# A nanobody against a Clostridium gasigenes Nudix hydrolase domain

The surface this nanobody covers is a stretch of β-sheet, with a helix and the chain's N-terminus alongside, on a Nudix hydrolase domain-containing protein from Clostridium gasigenes. All structures and binding outcomes here are computed, and none has been tested experimentally.

Target sequence: MSKVISCSLIIKDDFNNVLIIQRKVKKGQPKVWSLLNREIKGKETIEKCLEKIAKDDLKGIVFNFTPFKEFTINENAINTSYTGIIKESIILHKDIIGSKWINKRVLDEYDFAKDNKEILLEFFESIK

Starting nanobody: EVQLVESGGGLVQAGGSLRLSCVASGISGFLYRMAWYRQPPGNERDWVATIGFGRTEYADSVKGRFTVSRDNAKNTLYLQMNSLEPEDTATYYCWDQFRDIWGQGTLVTVSS

Predicted structure:
């Protein structure tokens, strides 16, 4: 049985722009963009994992968690992705040094952490 | 409150088929990542099948015989069981992994 070991959160607005973020990296490492994501810890539920993304990284609440797709990380490990919305201004965690709202048109302008571009491509292809 | 209720269990002869249902109530959205487990008499609960988003998975013992599916309009998870064997005798449970919620179970008895 494959195990869900991590969650990714696709924060979107009414125009299907998606929030991407950039975290601090050690000197000499490339700065990359990513979705908000979190490893599942202990026996926490997927729901709790997603809520902690909102609390820890956005200092807020994300609404309307909606399943999107599951992505294989390795042989028996899955990253599960969800969409969500925010209704108020966000306060980013101190380790987040940049954020942008992007659409499909500008996706290729950014360097992404492993597998994050695939998730975004799948999302943008799913909307019409 | 979210509740899961299984149905469709019963007595069936070996080689027969059954379709189990798991109806979710108290939700205002989609069925999330869901699974079927079974508990044979006197044994631990064993994984049977999982349905996620764009994928399904089966325990080796049921591959090719069982099919998991869902109908989001009815908030219902299904398990189609074909070519049943006496070893499939168990109480079958559905599990909502998103919320960690279990149903009450439905008994399946497969006679020789």
């Amino acid at each position: 049985m494959s195990k869900v070991i991590s969650c990714s959160l696709i924060i979107k607005d009414d125009f299907n722009n998606v929030l991407i973020i950039q975290r601090k990296v050690k000197k000499g490492q490339p700065k990359v963009w990513s979705l908000l994501n979190r490893e599942i810890k202990g026996k926490e539920t997927i729901e709790k994992c997603l809520e902690k993304i909102a609390k820890d990284d956005l200092k807020g609440i994300v609404f309307n968690f909606t399943p999107f797709k599951e992505f294989t990380i390795n042989e028996n490990a899955i990253n599960t992705s969800y969409t969500g919305i925010i209704k108020e201004s966000i306060i980013l965690h101190k380790d987040i040094i940049g954020s942008k709202w992007i659409n499909k048109r500008v996706l290729d302008e950014y360097d992404f952490a492993k597998d994050n571009k695939e998730i975004l491509l799948e999302f943008f292809e799913s909307i019409k | 409150e979210v509740q899961l209720v299984e149905s469709g269990g019963g007595l069936v002869q070996a080689g027969g088929s059954l379709r189990l249902s798991c109806v979710a109530s108290g939700i205002s959205g989609f069925l999330y990542r869901m699974a079927w487990y079974r508990q044979p008499p006197g044994n631990e609960r064993d994984w049977v099948a999982t349905i996620g988003f764009g994928r399904t998975e089966y325990a080796d013992s049921v591959k090719g015989r069982f099919t998991v599916s869902r109908d989001n309009a009815k908030n219902t998870l299904y398990l189609q069981m074909n070519s049943l064997e006496p070893e499939d005798t168990a109480t079958y449970y559905c599990w909502d992994q998103f919320r960690d919620i279990w149903g009450q179970g439905t008994l399946v008895t497969v006679s020789s």

Numbering runs sequentially along each chain rather than following an antibody scheme. At the outset, the binder's CDR1 and CDR2 lie across the sheet around target P67, E70 and Y82. CDR3 meets the helix at target I46, E47 and L50, while binder W47 and E57 reach target M1 and S2. Each variant is built on the running best and compared with it.

## Around the rim of the site

If G54->D and Q97->R go in together, the running best is predicted to remain much the better binder. G54 in CDR2 has no consistent partner, and Q97 in CDR3 rests against target I46. The variant cannot be placed reliably, and the pairing leaves open which new charge is responsible.

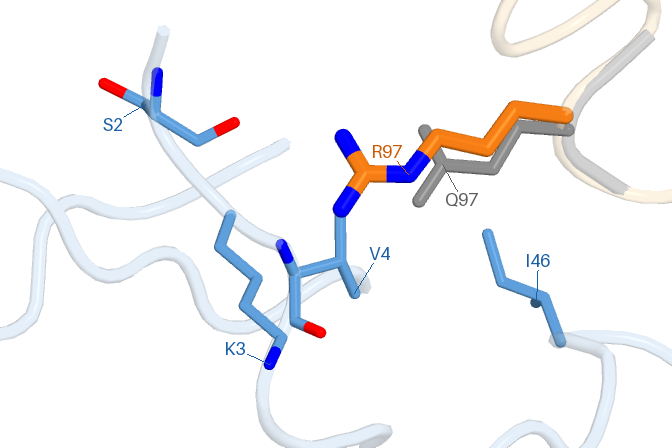
Q97->R overlaid on the earlier pose near target V4 and I46, with the old side chain gray, the new one orange and target residues blue. Throughout, dashed lines are the polar contacts of just the one model drawn; the discussion ignores those that don't recur across predictions.

The way I see it, Y32->L with F53->K is a predicted loss for binding. Both original rings touch target P67, with Y32 also reaching Y82 and F53 reaching K69. No dependable pose emerges. Lysine beside target K69 could be repelled, though the smaller leucine may contribute too.

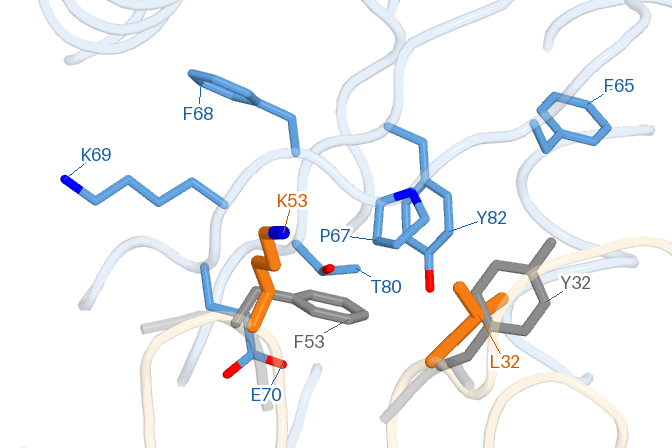
Y32->L and F53->K near target P67, K69 and Y82.

For G52->R with E57->R, modelled binding deteriorates sharply. G52 only grazes target E70, whereas E57 hydrogen-bonds to target S2, including its backbone. The docking becomes uncertain. Arginine may be too bulky at the glycine site, and it cannot take over glutamate's role as an acceptor.

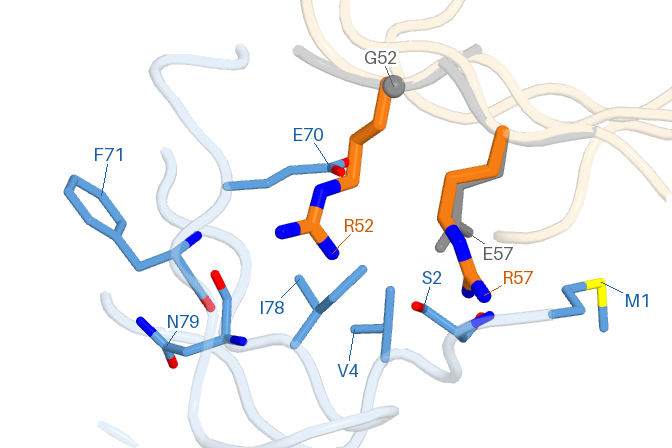
G52->R and E57->R overlaid on the earlier pose near target S2 and E70.

## CDR3 and the helix

At first look, R33->N with F98->M seems to hurt predicted binding badly. R33 in CDR1 touches target V4 and forms a salt bridge with E70. F98 nestles among target I46, E47, L50 and Y82, with a main-chain hydrogen bond to E47. Removing both the charge and the ring leaves no credible pose, and their effects cannot be separated.

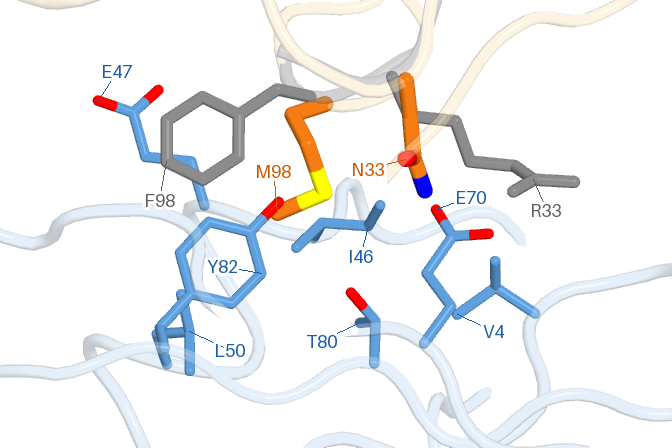
R33->N and F98->M overlaid on the earlier pose near target I46, L50, E70 and Y82.

Think of Q97->R alone as a major downgrade to predicted binding. The neutral glutamine lies against target I46, and with arginine the complex is no longer well defined. A longer, charged side chain probably fits poorly beside that hydrophobic residue. This substitution could by itself account for the first variant's result.

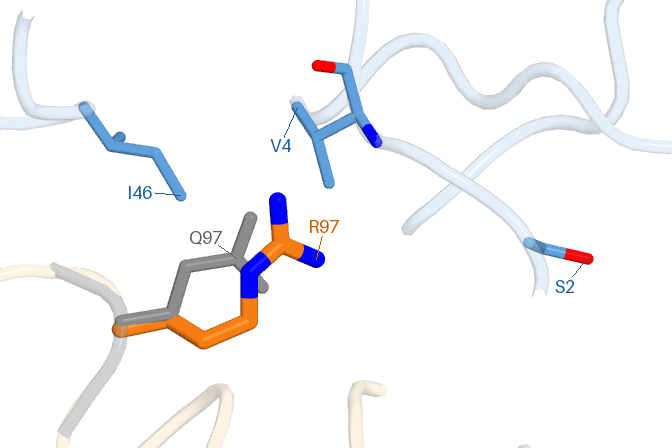
Q97->R overlaid on the earlier pose beside target S2, V4 and I46.

With F98->I, the running best is expected to stay far ahead as a binder. Isoleucine is still hydrophobic, yet the model finds no convincing placement. I infer that bridging target L50 on the helix and Y82 on the sheet takes the reach and flat face of a ring.

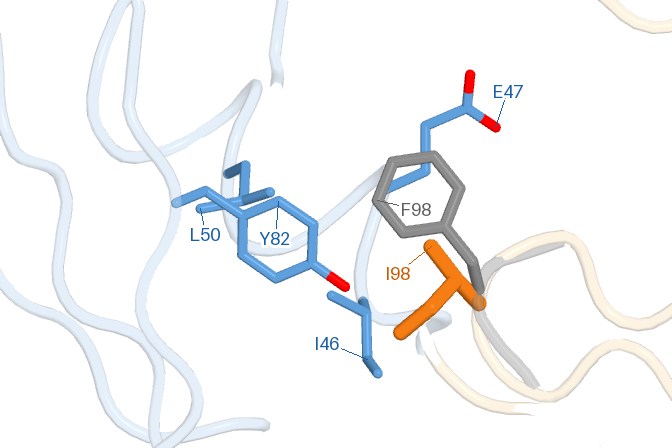
F98->I overlaid on the earlier pose among target I46, E47, L50 and Y82.

## CDR2 at the sheet, CDR3 at the helix

As I read it, F53->I with G54->D is a large predicted gain for binding. Where F53 touched target P67 and K69, I53 also reaches F68, E70 and Y82, and its backbone hydrogen-bonds to E70. Binder R55 gains a salt bridge to target E70, while binder R33 keeps its own but loses some packing there.

The β-branched isoleucine may let the loop settle closer to the strand. D54 brings a like charge near target E70, perhaps offset by those arginines. Neither substitution can be credited alone, and both carry forward in the new running best.

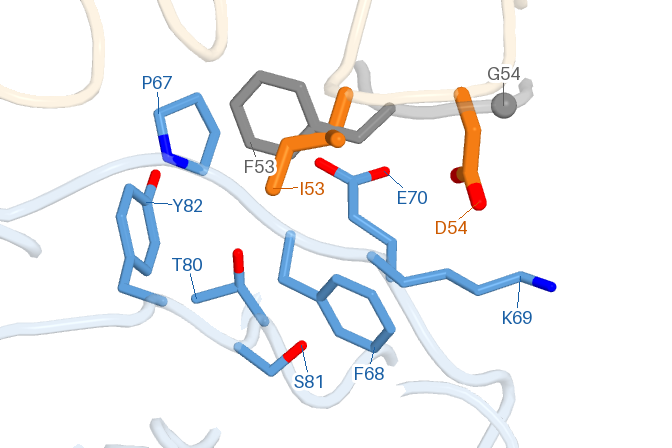
F53->I and G54->D along target P67, F68, K69 and E70, with Y82 nearby.

When Q97->R is tried on this new background, computed binding falls steeply. Glutamine's contact with target I46 again gives way to an unresolved pose, so the remodelled CDR2 does not compensate.

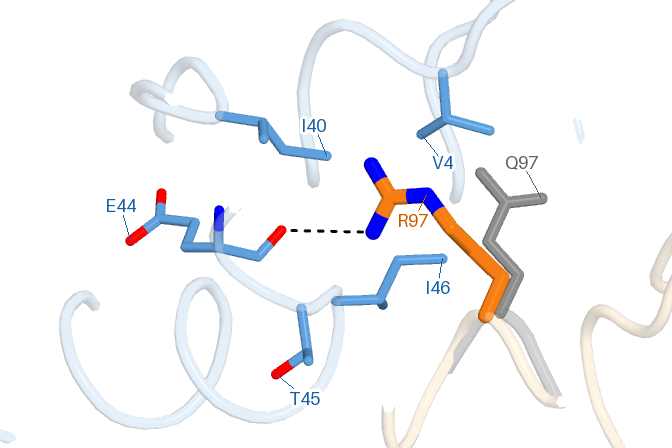
Q97->R beside target V4, T45 and I46.

On a quick pass, D54->K seems to do serious harm to predicted binding. Swapping an acid for a base near target E70 looks attractive, but no trustworthy complex results. Lysine may clash electrostatically with target K69 or binder R55, although the contacts do not settle this.

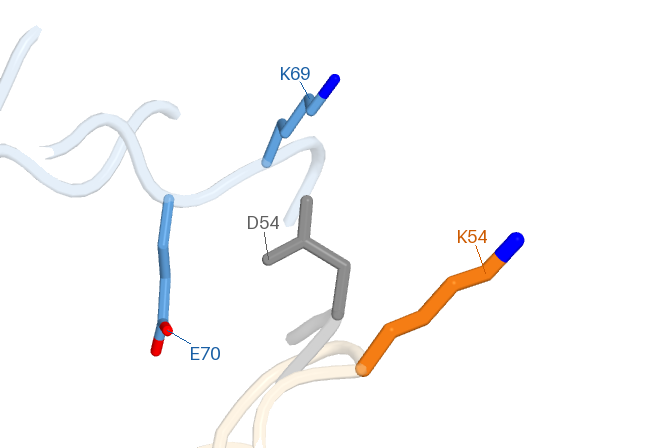
D54->K near target K69 and E70.

Consider Q97->R with D100->G a severe downgrade to modelled binding. Q97 meets target I46, D100 only brushes target T45, and the variant has no reliable pose. Since the arginine is damaging alone, we learn little about the glycine.

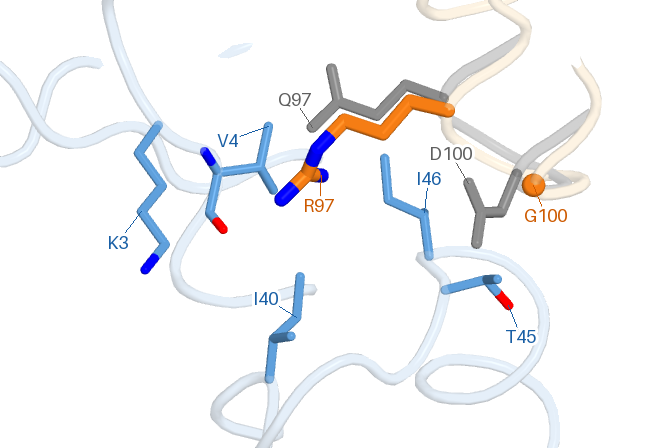
Q97->R and D100->G overlaid on the earlier pose near target T45 and I46.

If D100->F goes ahead, the running best is predicted to bind far better than the variant. The pose becomes uncertain, which the aspartate's marginal contact with target T45 does not explain. D100 may help shape CDR3, or a large hydrophobic ring may be unwelcome at this polar edge.

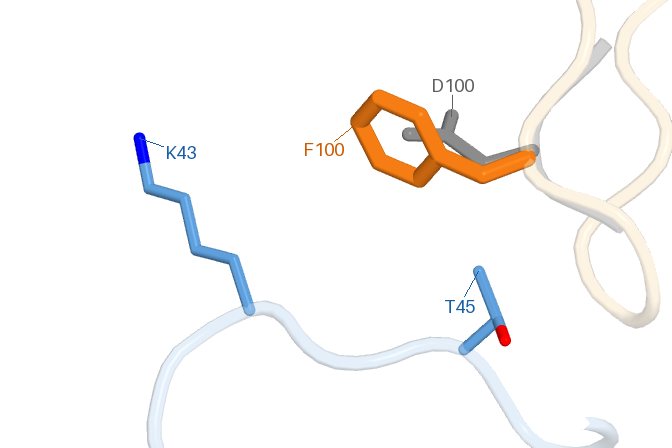
D100->F near target K43 and T45.

## The patch around target P67 and Y82

To my eye, Y32->F with Q97->R is a heavy predicted loss for binding. In the running best, Y32 touches target P67 and Y82 and hydrogen-bonds to the backbone of F65. Phenylalanine lacks the hydroxyl, but the arginine beside target I46 is enough to explain why no firm pose is found.

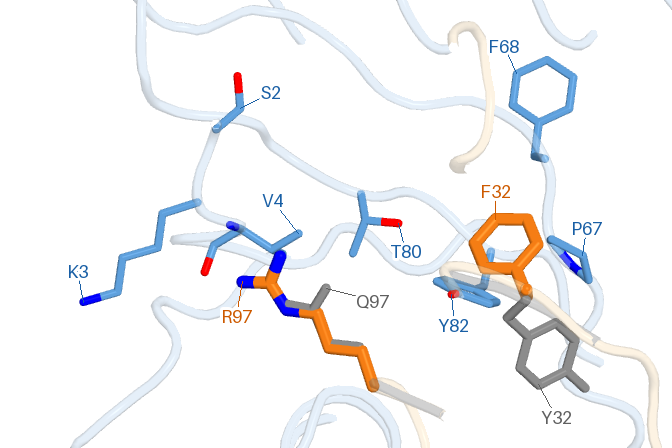
Y32->F and Q97->R overlaid on the earlier pose near target V4, P67 and Y82.

With I53->T and D54->E, expected binding deteriorates markedly, and the complex cannot be modelled with confidence. Threonine keeps the branching but offers less hydrophobic surface to target P67, F68 and Y82. Glutamate could push its charge closer to target E70. Either might be the cause.

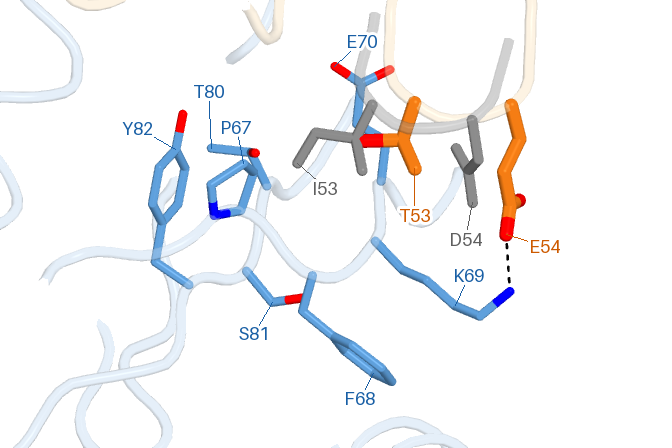
I53->T and D54->E near target P67, F68, E70 and Y82.

A quick look at Y32->I with F98->I suggests that it hurts predicted binding. I32 keeps target P67 and Y82 but drops the hydrogen bond to F65. I98 holds target I46 and E47, main-chain bond included, but loses L50 and Y82. Binder I53 also slips off target Y82, while binder R33 gains a hydrogen bond to the backbone of target S2. The thinner packing around Y82 plausibly explains the decline.

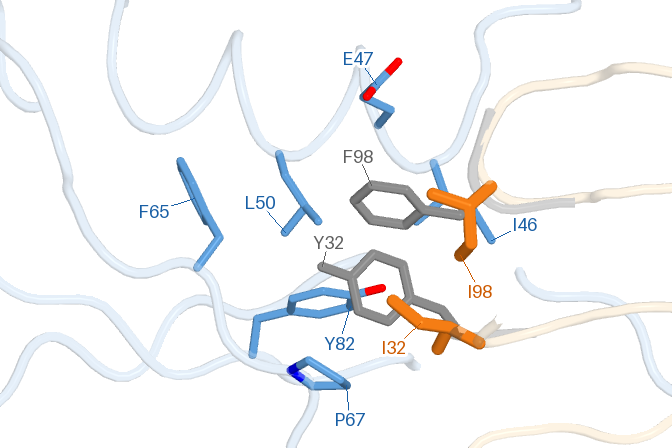
Y32->I and F98->I near target I46, L50, F65, P67 and Y82.

Think of E57->D with F98->A as a steep downgrade to computed binding. Aspartate may be too short to keep the hydrogen bonds to target S2, and alanine cannot fill the space between target I46, L50 and Y82. With no reliable pose, I cannot apportion the damage.

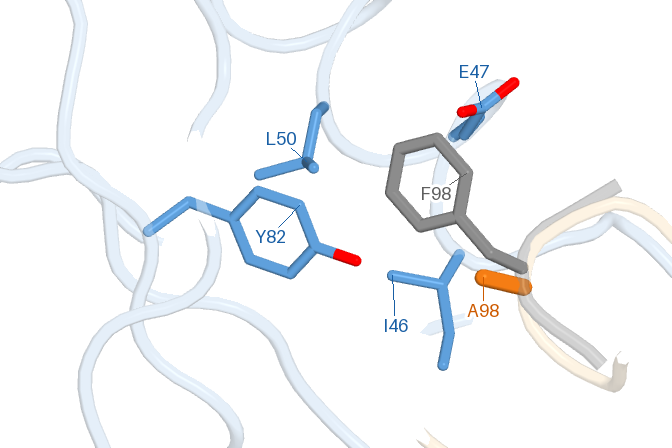
F98->A among target I46, E47, L50 and Y82.

If Y32->P goes in, the running best is predicted to be outperformed by a wide margin, so the substitution carries forward. Proline keeps the contacts with target P67 and Y82 and gives up the hydrogen bond to F65. Isoleucine did the same, so these contacts do not explain the gain. Proline's constrained backbone may hold CDR1 in a favorable shape.

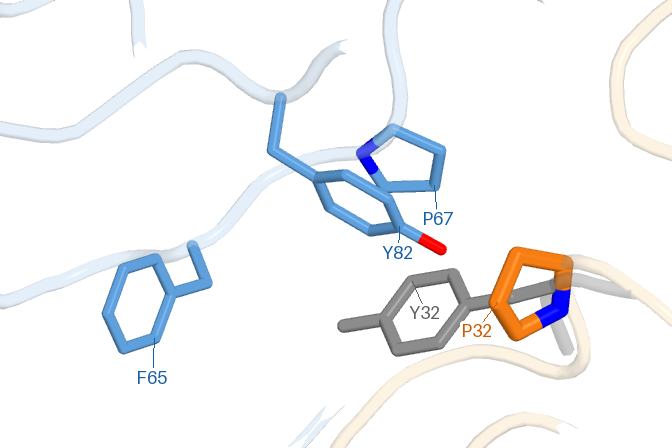
Y32->P beside target F65, P67 and Y82.

## The interface as a whole

The overall best combines Y32->P, F53->I and G54->D. It is predicted to bind far better than the starting nanobody, with a confidently modelled interface.

Final nanobody: EVQLVESGGGLVQAGGSLRLSCVASGISGFLPRMAWYRQPPGNERDWVATIGIDRTEYADSVKGRFTVSRDNAKNTLYLQMNSLEPEDTATYYCWDQFRDIWGQGTLVTVSS

In this complex, binder F30 lies over target F65, T66, P67 and Y82. Binder D54 and R55 both hydrogen-bond to the backbone of target E70, and R55 also reaches target T72 and I78.

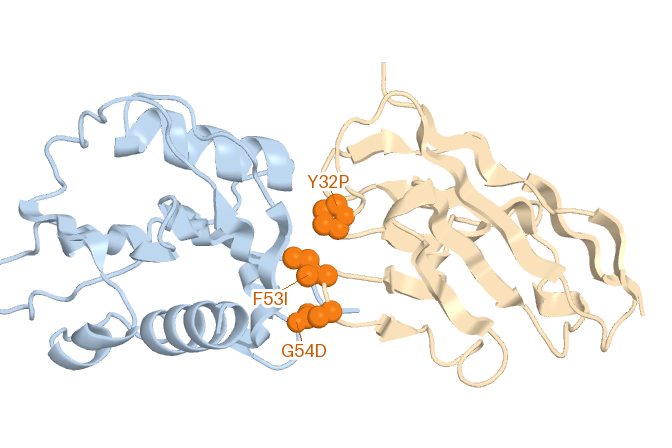
The whole final complex, with the target pale blue, the binder pale orange and side chains that differ from the start as orange spheres.

The predictions favor hydrophobic cover for target P67 and Y82, supplied by binder F30, a compact proline at 32 and isoleucine at 53. They also favor phenylalanine at binder 98, spanning helix and sheet, with neutral glutamine at 97 against target I46.

Around that core, the favored design pairs target E70 with arginines at binder 33 and 55, accommodates aspartate at 54, and uses binder W47 and E57 to hold target M1 and S2. Support for keeping R33 and E57 comes only from their contacts and from paired substitutions. The clearest things to avoid, each predicted to weaken binding greatly on its own, are arginine at binder 97, isoleucine at 98, lysine at 54 and phenylalanine at 100.